# Designing a nanobody against a RelE/ParE family toxin

The nanobody covers a surface of helices, strands and loops in the N-terminal part of its target, a type II toxin-antitoxin RelE/ParE family toxin from a Candidatus Woesearchaeota archaeon. All structures and binding effects here, however plausible, are computed rather than measured.

Target: MFSLELSSHAIRFLNKADKALAKRIMERIKRLTENPYPSEMVRIENRKEKVYRIRVGDYRVLYTVDLPIIYILDIDKRESIYHK

Starting nanobody: QVQLQESGGGLVQAGGSLRLSCAASGNIDDILFSGWYRQAPGKERELVASILFNIFTAYADSVKGRFTISRDNAKNTVYLQMNSLKPEDTAVYYCAASLSRRLLPPSLFRVRYQYWGQGTQVTVSS

Structure prediction before any mutation:
């Protein structure tokens, strides 16, 4: 099993999110400790570093894998990223 | 840097209730875990309850169903509601917080706490 390291942005997001959303996101993130490459993950193509994404509702979780550590980089709403 | 201040301790009869409060100040948006520990005379400090963010809780077996931890982000306060109190609940209760960004398997609640309150005495008489 692998450990998780959460960025400051991810921690602040989860502290501010409503409880149901934060719970859903954390449950999905916990599954990465057993399998960091779930079938629903996508590699982000526009980066040199290997950054992966999973989705939880309208939100995405960006992470990297440097075993035995999985780094949670960011949690964002999908639509706001596309509107930039 | 987080500063923690407990309140709400006191003397209560068995079967009674108390609510402990832990007010946090400083870099509170970065708090990952909050917890309550207790230490009875001659005993080691033990975990009573912990909360990850404001959503996932864990409890010592001896307090399950009687104690509830919660976190109010608007007030930057963590609570321990203690119901059906017993004389064996008598202890000094300590609030703790962790700003650690790492969650360790197999239990995500295996955490080292960096910040502690001064403690509040809870005494349960028969």
């Amino acid at each position: 099993m692998f450990s998780l390291e959460l960025s400051s942005h991810a921690i602040r997001f989860l502290n501010k999110a409503d409880k149901a959303l934060a719970k859903r996101i954390m449950e999905r993130i916990k599954r990465l400790t057993e399998n960091p490459y779930p079938s629903e993950m996508v590699r982000i193509e526009n980066r040199k570093e290997k950054v992966y994404r999973i989705r939880v509702g309208d939100y995405r979780v960006l992470y990297t894998v440097d075993l035995p550590i999985i780094y949670i980089l960011d949690i964002d709403k999908r639509e706001s990223i596309y509107h930039k | 840097q987080v500063q923690l201040q407990e309140s709400g301790g006191g003397l209560v009869q068995a079967g009674g209730s108390l609510r402990l409060s832990c007010a946090a100040s400083g870099n509170i948006d970065d708090i990952l875990f909050s917890g309550w520990y207790r230490q009875a005379p001659g005993k080691e400090r033990e975990l009573v309850a912990s909360i990850l963010f404001n959503i996932f809780t864990a409890y010592a077996d001896s307090v399950k169903g009687r104690f509830t931890i919660s976190r109010d982000n608007a007030k930057n306060t963590v609570y321990l509601q203690m119901n059906s109190l017993k004389p064996e609940d008598t202890a000094v209760y300590y609030c703790a917080a962790s700003l650690s960004r790492r969650l360790l398997p197999p239990s995500l609640f295996r955490v080292r706490y960096q910040y502690w309150g001064q403690g509040t005495q809870v005494t349960v008489s028969s």

Numbering runs sequentially along each chain, with no antibody scheme. Every swap is in the nanobody, and each candidate is built from and compared with the best design so far, initially the starting sequence.

## 1. L103R

Is L103R worth pursuing for binding? No, predicted binding is far worse. In CDR3, L103 lies against target L4 and L6 and hydrogen-bonds to L4, backbone to backbone. Arginine yields no reliable complex, plausibly because this greasy patch cannot accommodate charge.

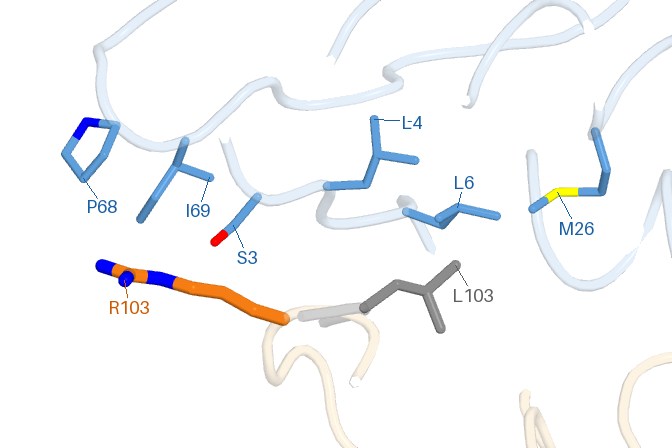
L103R near target L4 and L6, with the old side chain gray, the new one orange and target residues blue. These views use one predicted model apiece and draw its polar contacts as dashes; the text follows the consensus of the predictions, so the two can differ.

## 2. F56Y

F56Y would impair target recognition: true? Not true; predicted recognition stays steady. This CDR2 ring keeps target M26 and trades contact with K23 for a hydrogen bond to E27, apparently an even exchange. F56 stays.

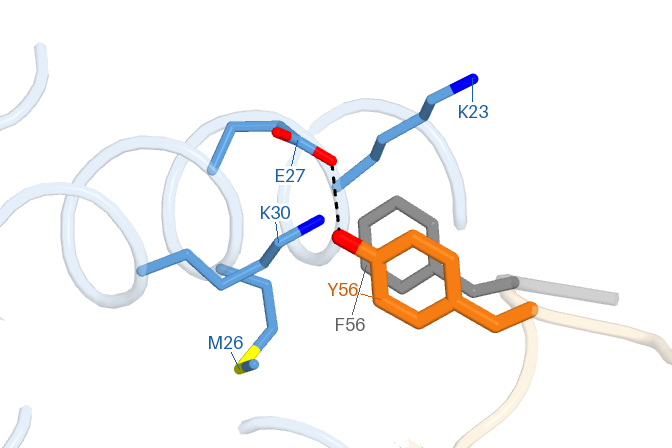
F56Y near target K23, M26 and E27.

## 3. L103F+L104F

Tighter or looser binding after L103F+L104F? Tighter, as predicted, and both swaps carry forward. F103 keeps leucine's contacts and adds target M26. Where L104 only grazes target S3, F104 rests against M1 and F2. The rings probably bury more nonpolar surface, though neither can be credited alone.

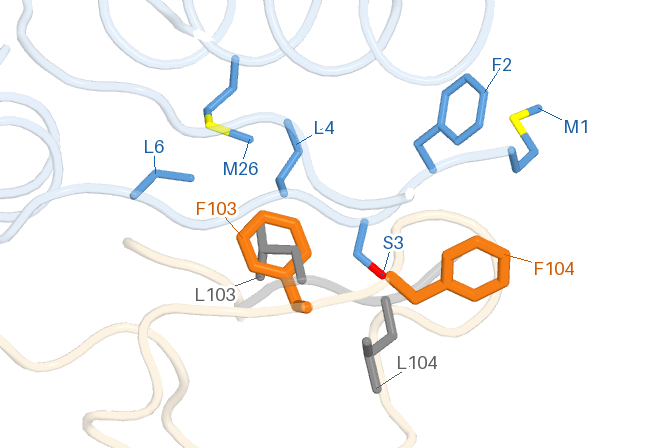
L103F+L104F near target M1, F2, L4, L6 and M26.

## 4. I55W+P105L

Does binding get worse or better with I55W+P105L? Worse, the prediction says. In CDR2, W55 adds target K19 to isoleucine's A22, K23 and M26. In CDR3, L105 keeps target L4 and exchanges T33 for M26 and K30. However, the binder's F56 loses target K23 and M26, perhaps through crowding. Neither swap is kept.

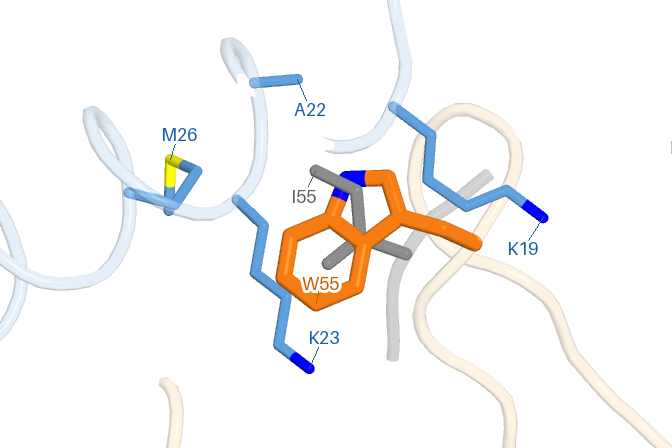
I55W near target K19, A22, K23 and M26.

## 5. F53W

Is F53W worth pursuing? No, modelled binding is far worse. CDR2's F53 nestles among target L6, I11, L14, N15 and M26. Tryptophan hydrogen-bonds to N15 but loses M26, and the binder's I31 loses its backbone bond to N15. The larger ring seems to disturb a close fit.

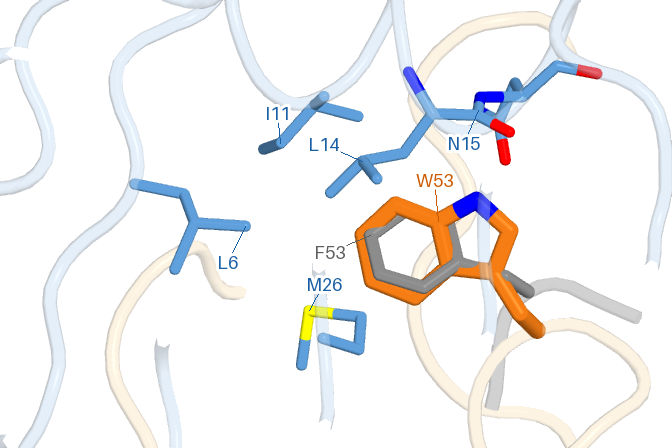
F53W among target L6, I11, L14, N15 and M26.

## 6. L32K

L32K would impair recognition: true? True, and severely, according to the prediction. CDR1's L32 touches target I11, whereas lysine gives no dependable binding arrangement. Placing a charge against that hydrocarbon side chain is probably costly.

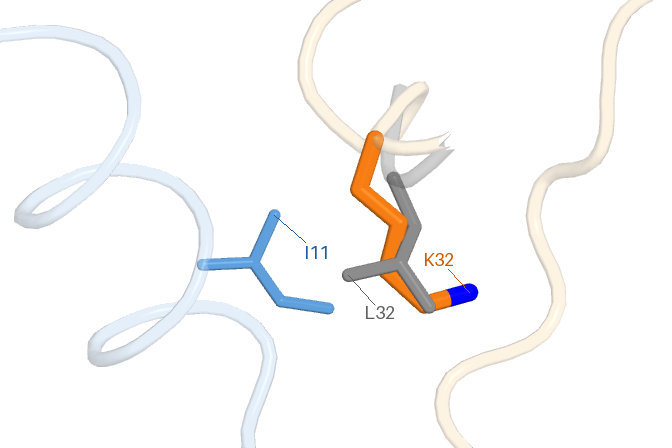
L32K beside target I11.

## 7. R101K+F104G

Tighter or looser after R101K+F104G? Much looser, by computation. In CDR3, K101 preserves arginine's backbone bond to target L6 and its contact with I11. G104 merely brushes target F2 and S3, leaving the ring's hold on M1 and F2 unreplaced. That loss is the likelier cause, but the swaps are not separated.

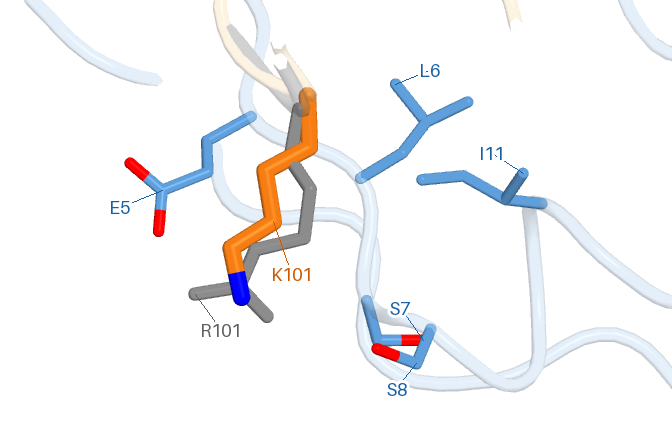
R101K near target E5, L6 and I11.

## 8. D29N

Does D29N make binding worse or better? Neither, as modelled. This CDR1 residue still touches target R12 and bonds to N15 through its backbone, although the binder's L32 slips off target I11. The negative charge seems dispensable, but D29 stays.

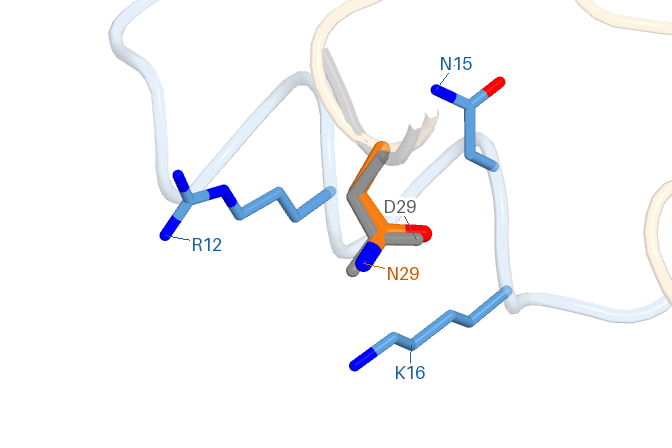
D29N near target R12 and N15.

## 9. N54S+F104S

Is N54S+F104S worth pursuing? No, it is predicted to bind far worse. Position 54 in CDR2 only skims target K19 either way. S104 replaces nonpolar contact with target M1 and F2 by a hydrogen bond to S3, while the binder's F53 loses target L6 and M26. Suspicion again falls on removing the ring at 104, without proof.

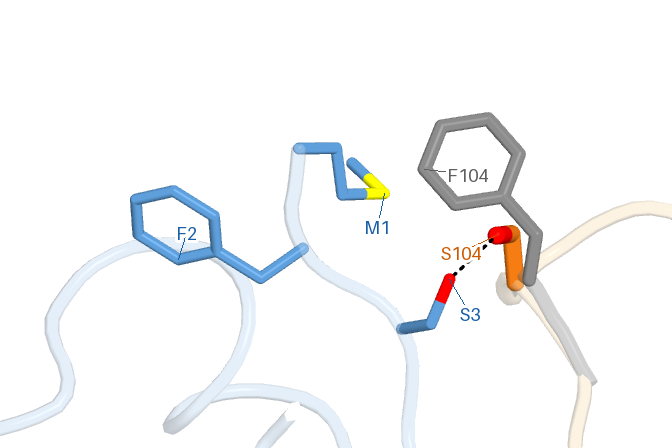
F104S near target M1, F2 and S3.

## 10. F53Y

F53Y would impair recognition: true? True; predicted recognition suffers greatly. Tyrosine leaves target L6, I11, L14 and N15, touching A22 and M26 instead. Its hydroxyl probably finds neither room nor a suitable partner in the largely nonpolar pocket.

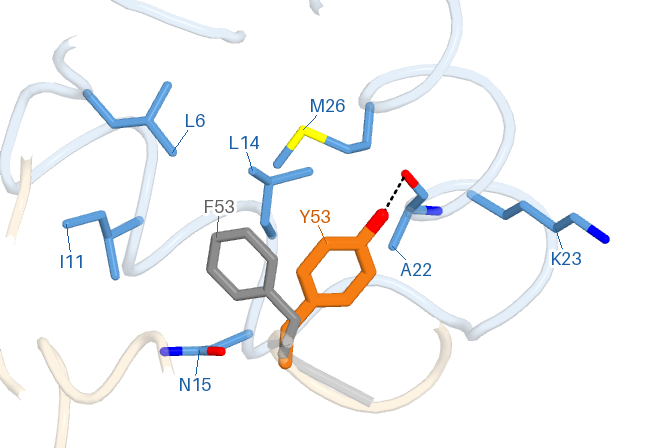
F53Y near target L6, I11, L14, A22 and M26.

## 11. D30L

Tighter or looser after D30L? Tighter in the prediction, so L30 carries forward. This CDR1 position gives up a salt bridge with target R12 to lie against S8 and R12, and the binder's R101 gains contacts with target E5 and L6. An exposed salt bridge competes with water, so covering surface may be worth more here.

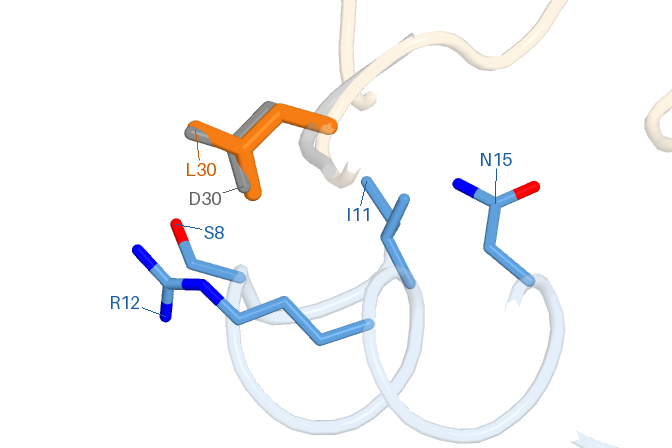
D30L near target S8 and R12.

## 12. L32V

Does binding get worse or better with L32V? Better, as computed, and V32 is kept. L32 by now only grazes target L6 and I11, whereas valine settles against I11. The binder's F103 gains target L6 and M26, while its F53 loses M26. A compact nonpolar side chain may let the loops seat better.

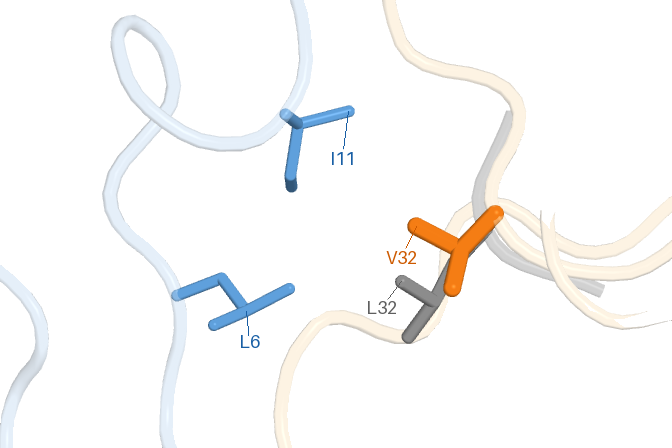
L32V near target L6 and I11.

## 13. L30P+F104Y

Is L30P+F104Y worth pursuing? No, predicted binding is worse. P30 keeps target I11 and R12 but loses S8, and the binder's D29 and I31 lose their backbone bonds to target N15, suggesting that proline distorts CDR1. Y104 moves from target M1 and F2 to S3. Either swap could be responsible.

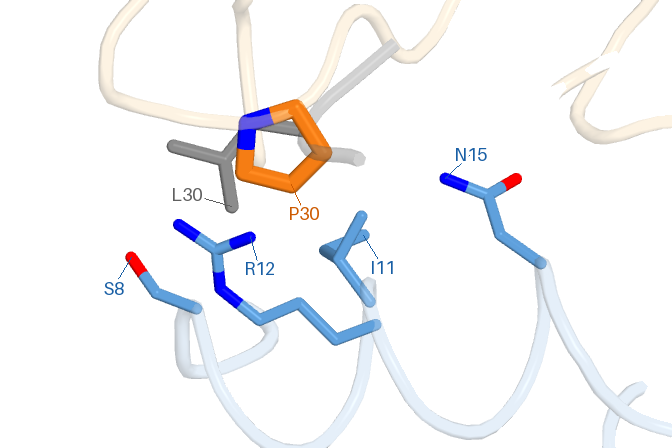
L30P near target S8, I11, R12 and N15.

## 14. P105L

P105L would impair recognition: true? Not true; modelled recognition holds steady. Leucine keeps target K30 and trades T33 for L4, so P105 stays. This points toward I55W as the liability in candidate 4, although the surrounding design has since changed.

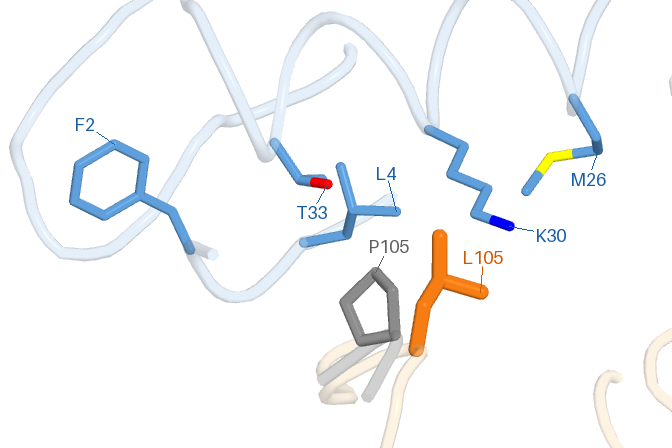
P105L near target L4, K30 and T33.

## 15. I55V

Tighter or looser after I55V? Neither, really, in the prediction. Valine retains target A22 and K23 but releases K19 and M26, while the binder's F53 picks up M26. A smaller branched side chain seems sufficient along this helix. I55 stays.

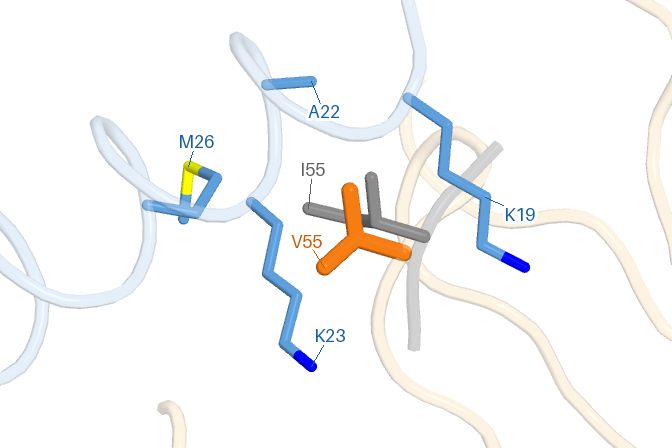
I55V near target K19, A22, K23 and M26.

## 16. F53T

Does F53T make binding worse or better? Worse, as modelled. Threonine loses target L6 and I11 and scarcely reaches L14 and N15, presumably leaving the pocket underfilled. The predicted penalty is smaller than with tryptophan or tyrosine, though those are tested in an earlier design.

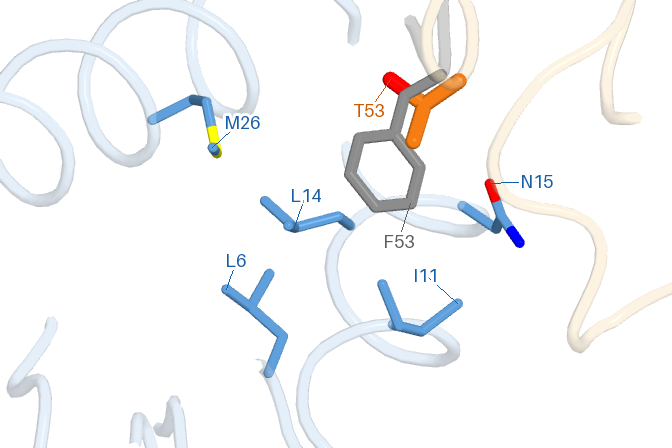
F53T among target L6, I11, L14 and N15.

## 17. N54T

Is N54T worth pursuing? Not for binding, which is predicted to be about unchanged. Asparagine's contact with target K19 fades to a light touch with threonine, suggesting that it contributes little. N54 stays.

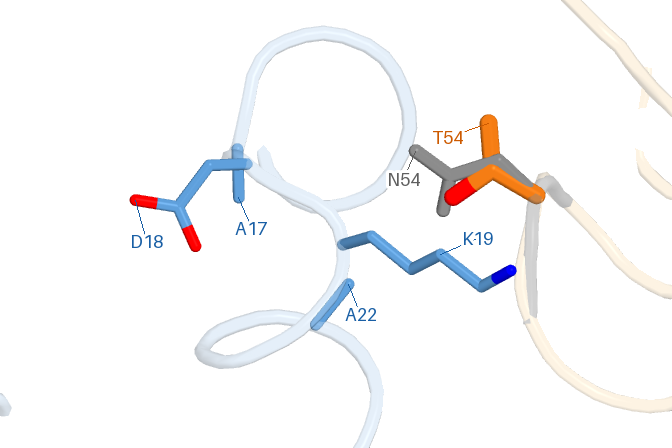
N54T near target K19.

## 18. D29F+F56I

D29F+F56I would impair recognition: true? Not true; computed recognition is about the same. F29 trades aspartate's current salt bridge with target R12 for contact with K16, preserving the backbone bond to N15. I56 keeps target K30 but drops K23, M26 and E27, while the binder's L52 gains M26. Both positions look tolerant, unless opposing effects cancel. Neither swap is kept.

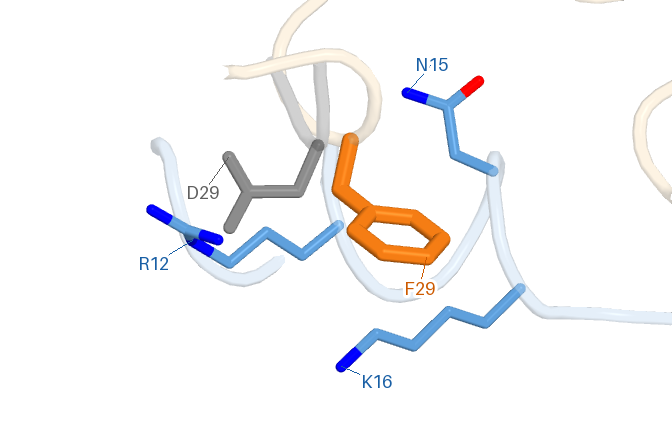
D29F near target R12, N15 and K16.

## 19. S34M

Tighter or looser after S34M? Neither is predicted. Serine and methionine alike make no lasting target contact from this CDR1 position, and the binder's F103 losing target M26 has little apparent effect. S34 stays.

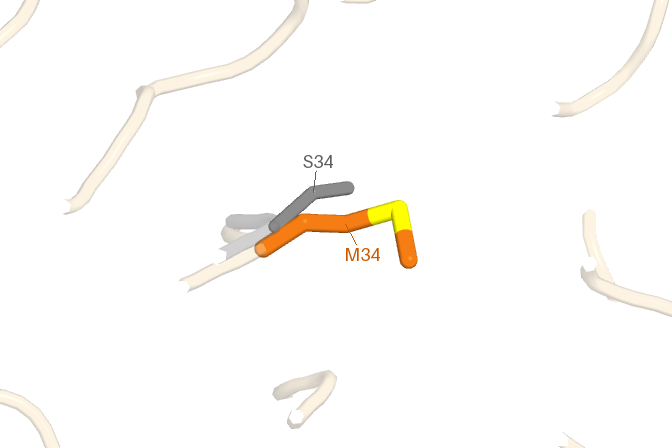
S34M, with no target residue close enough to be drawn.

## What this target wants

The best design overall is candidate 12, which carries D30L+L32V+L103F+L104F and is predicted to bind far better than the start.

Final nanobody: QVQLQESGGGLVQAGGSLRLSCAASGNIDLIVFSGWYRQAPGKERELVASILFNIFTAYADSVKGRFTISRDNAKNTVYLQMNSLKPEDTAVYYCAASLSRRFFPPSLFRVRYQYWGQGTQVTVSS

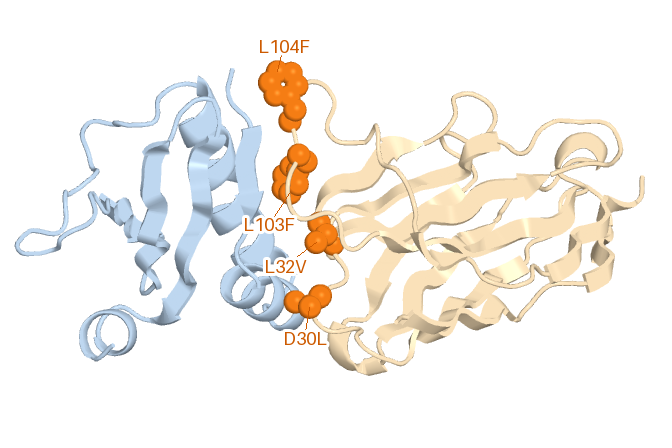
The whole final complex, with the target pale blue, the binder pale orange and side chains that differ from the start as orange spheres.

The predictions favor well-fitted nonpolar side chains. The binder's F53 fills the pocket formed by target L6, I11, L14 and N15, and outperforms every replacement tried. In CDR1, leucine is favored at 30, against target S8, I11 and R12, and compact valine at 32, against I11. In CDR3, phenylalanines at 103 and 104 are favored as a pair, covering target L4, L6 and M26, and M1 and F2, respectively.

Polar contacts frame this core in the models. The backbones of binder R101 and F103 pair with target L6 and L4, binder R102 forms a salt bridge with target E5, and binder D29, I31, R71 and N73 hydrogen-bond to target N15. Binder positions 29, 34, 54, 56 and 105 tolerate some change, and 55 accepts isoleucine or valine.

The predictions argue against positive charge at 32 or 103, and against a larger, smaller or more polar residue at 53. Less certainly, since the evidence comes from paired swaps, they also disfavor tryptophan at 55, proline at 30, and glycine, serine or tyrosine at 104.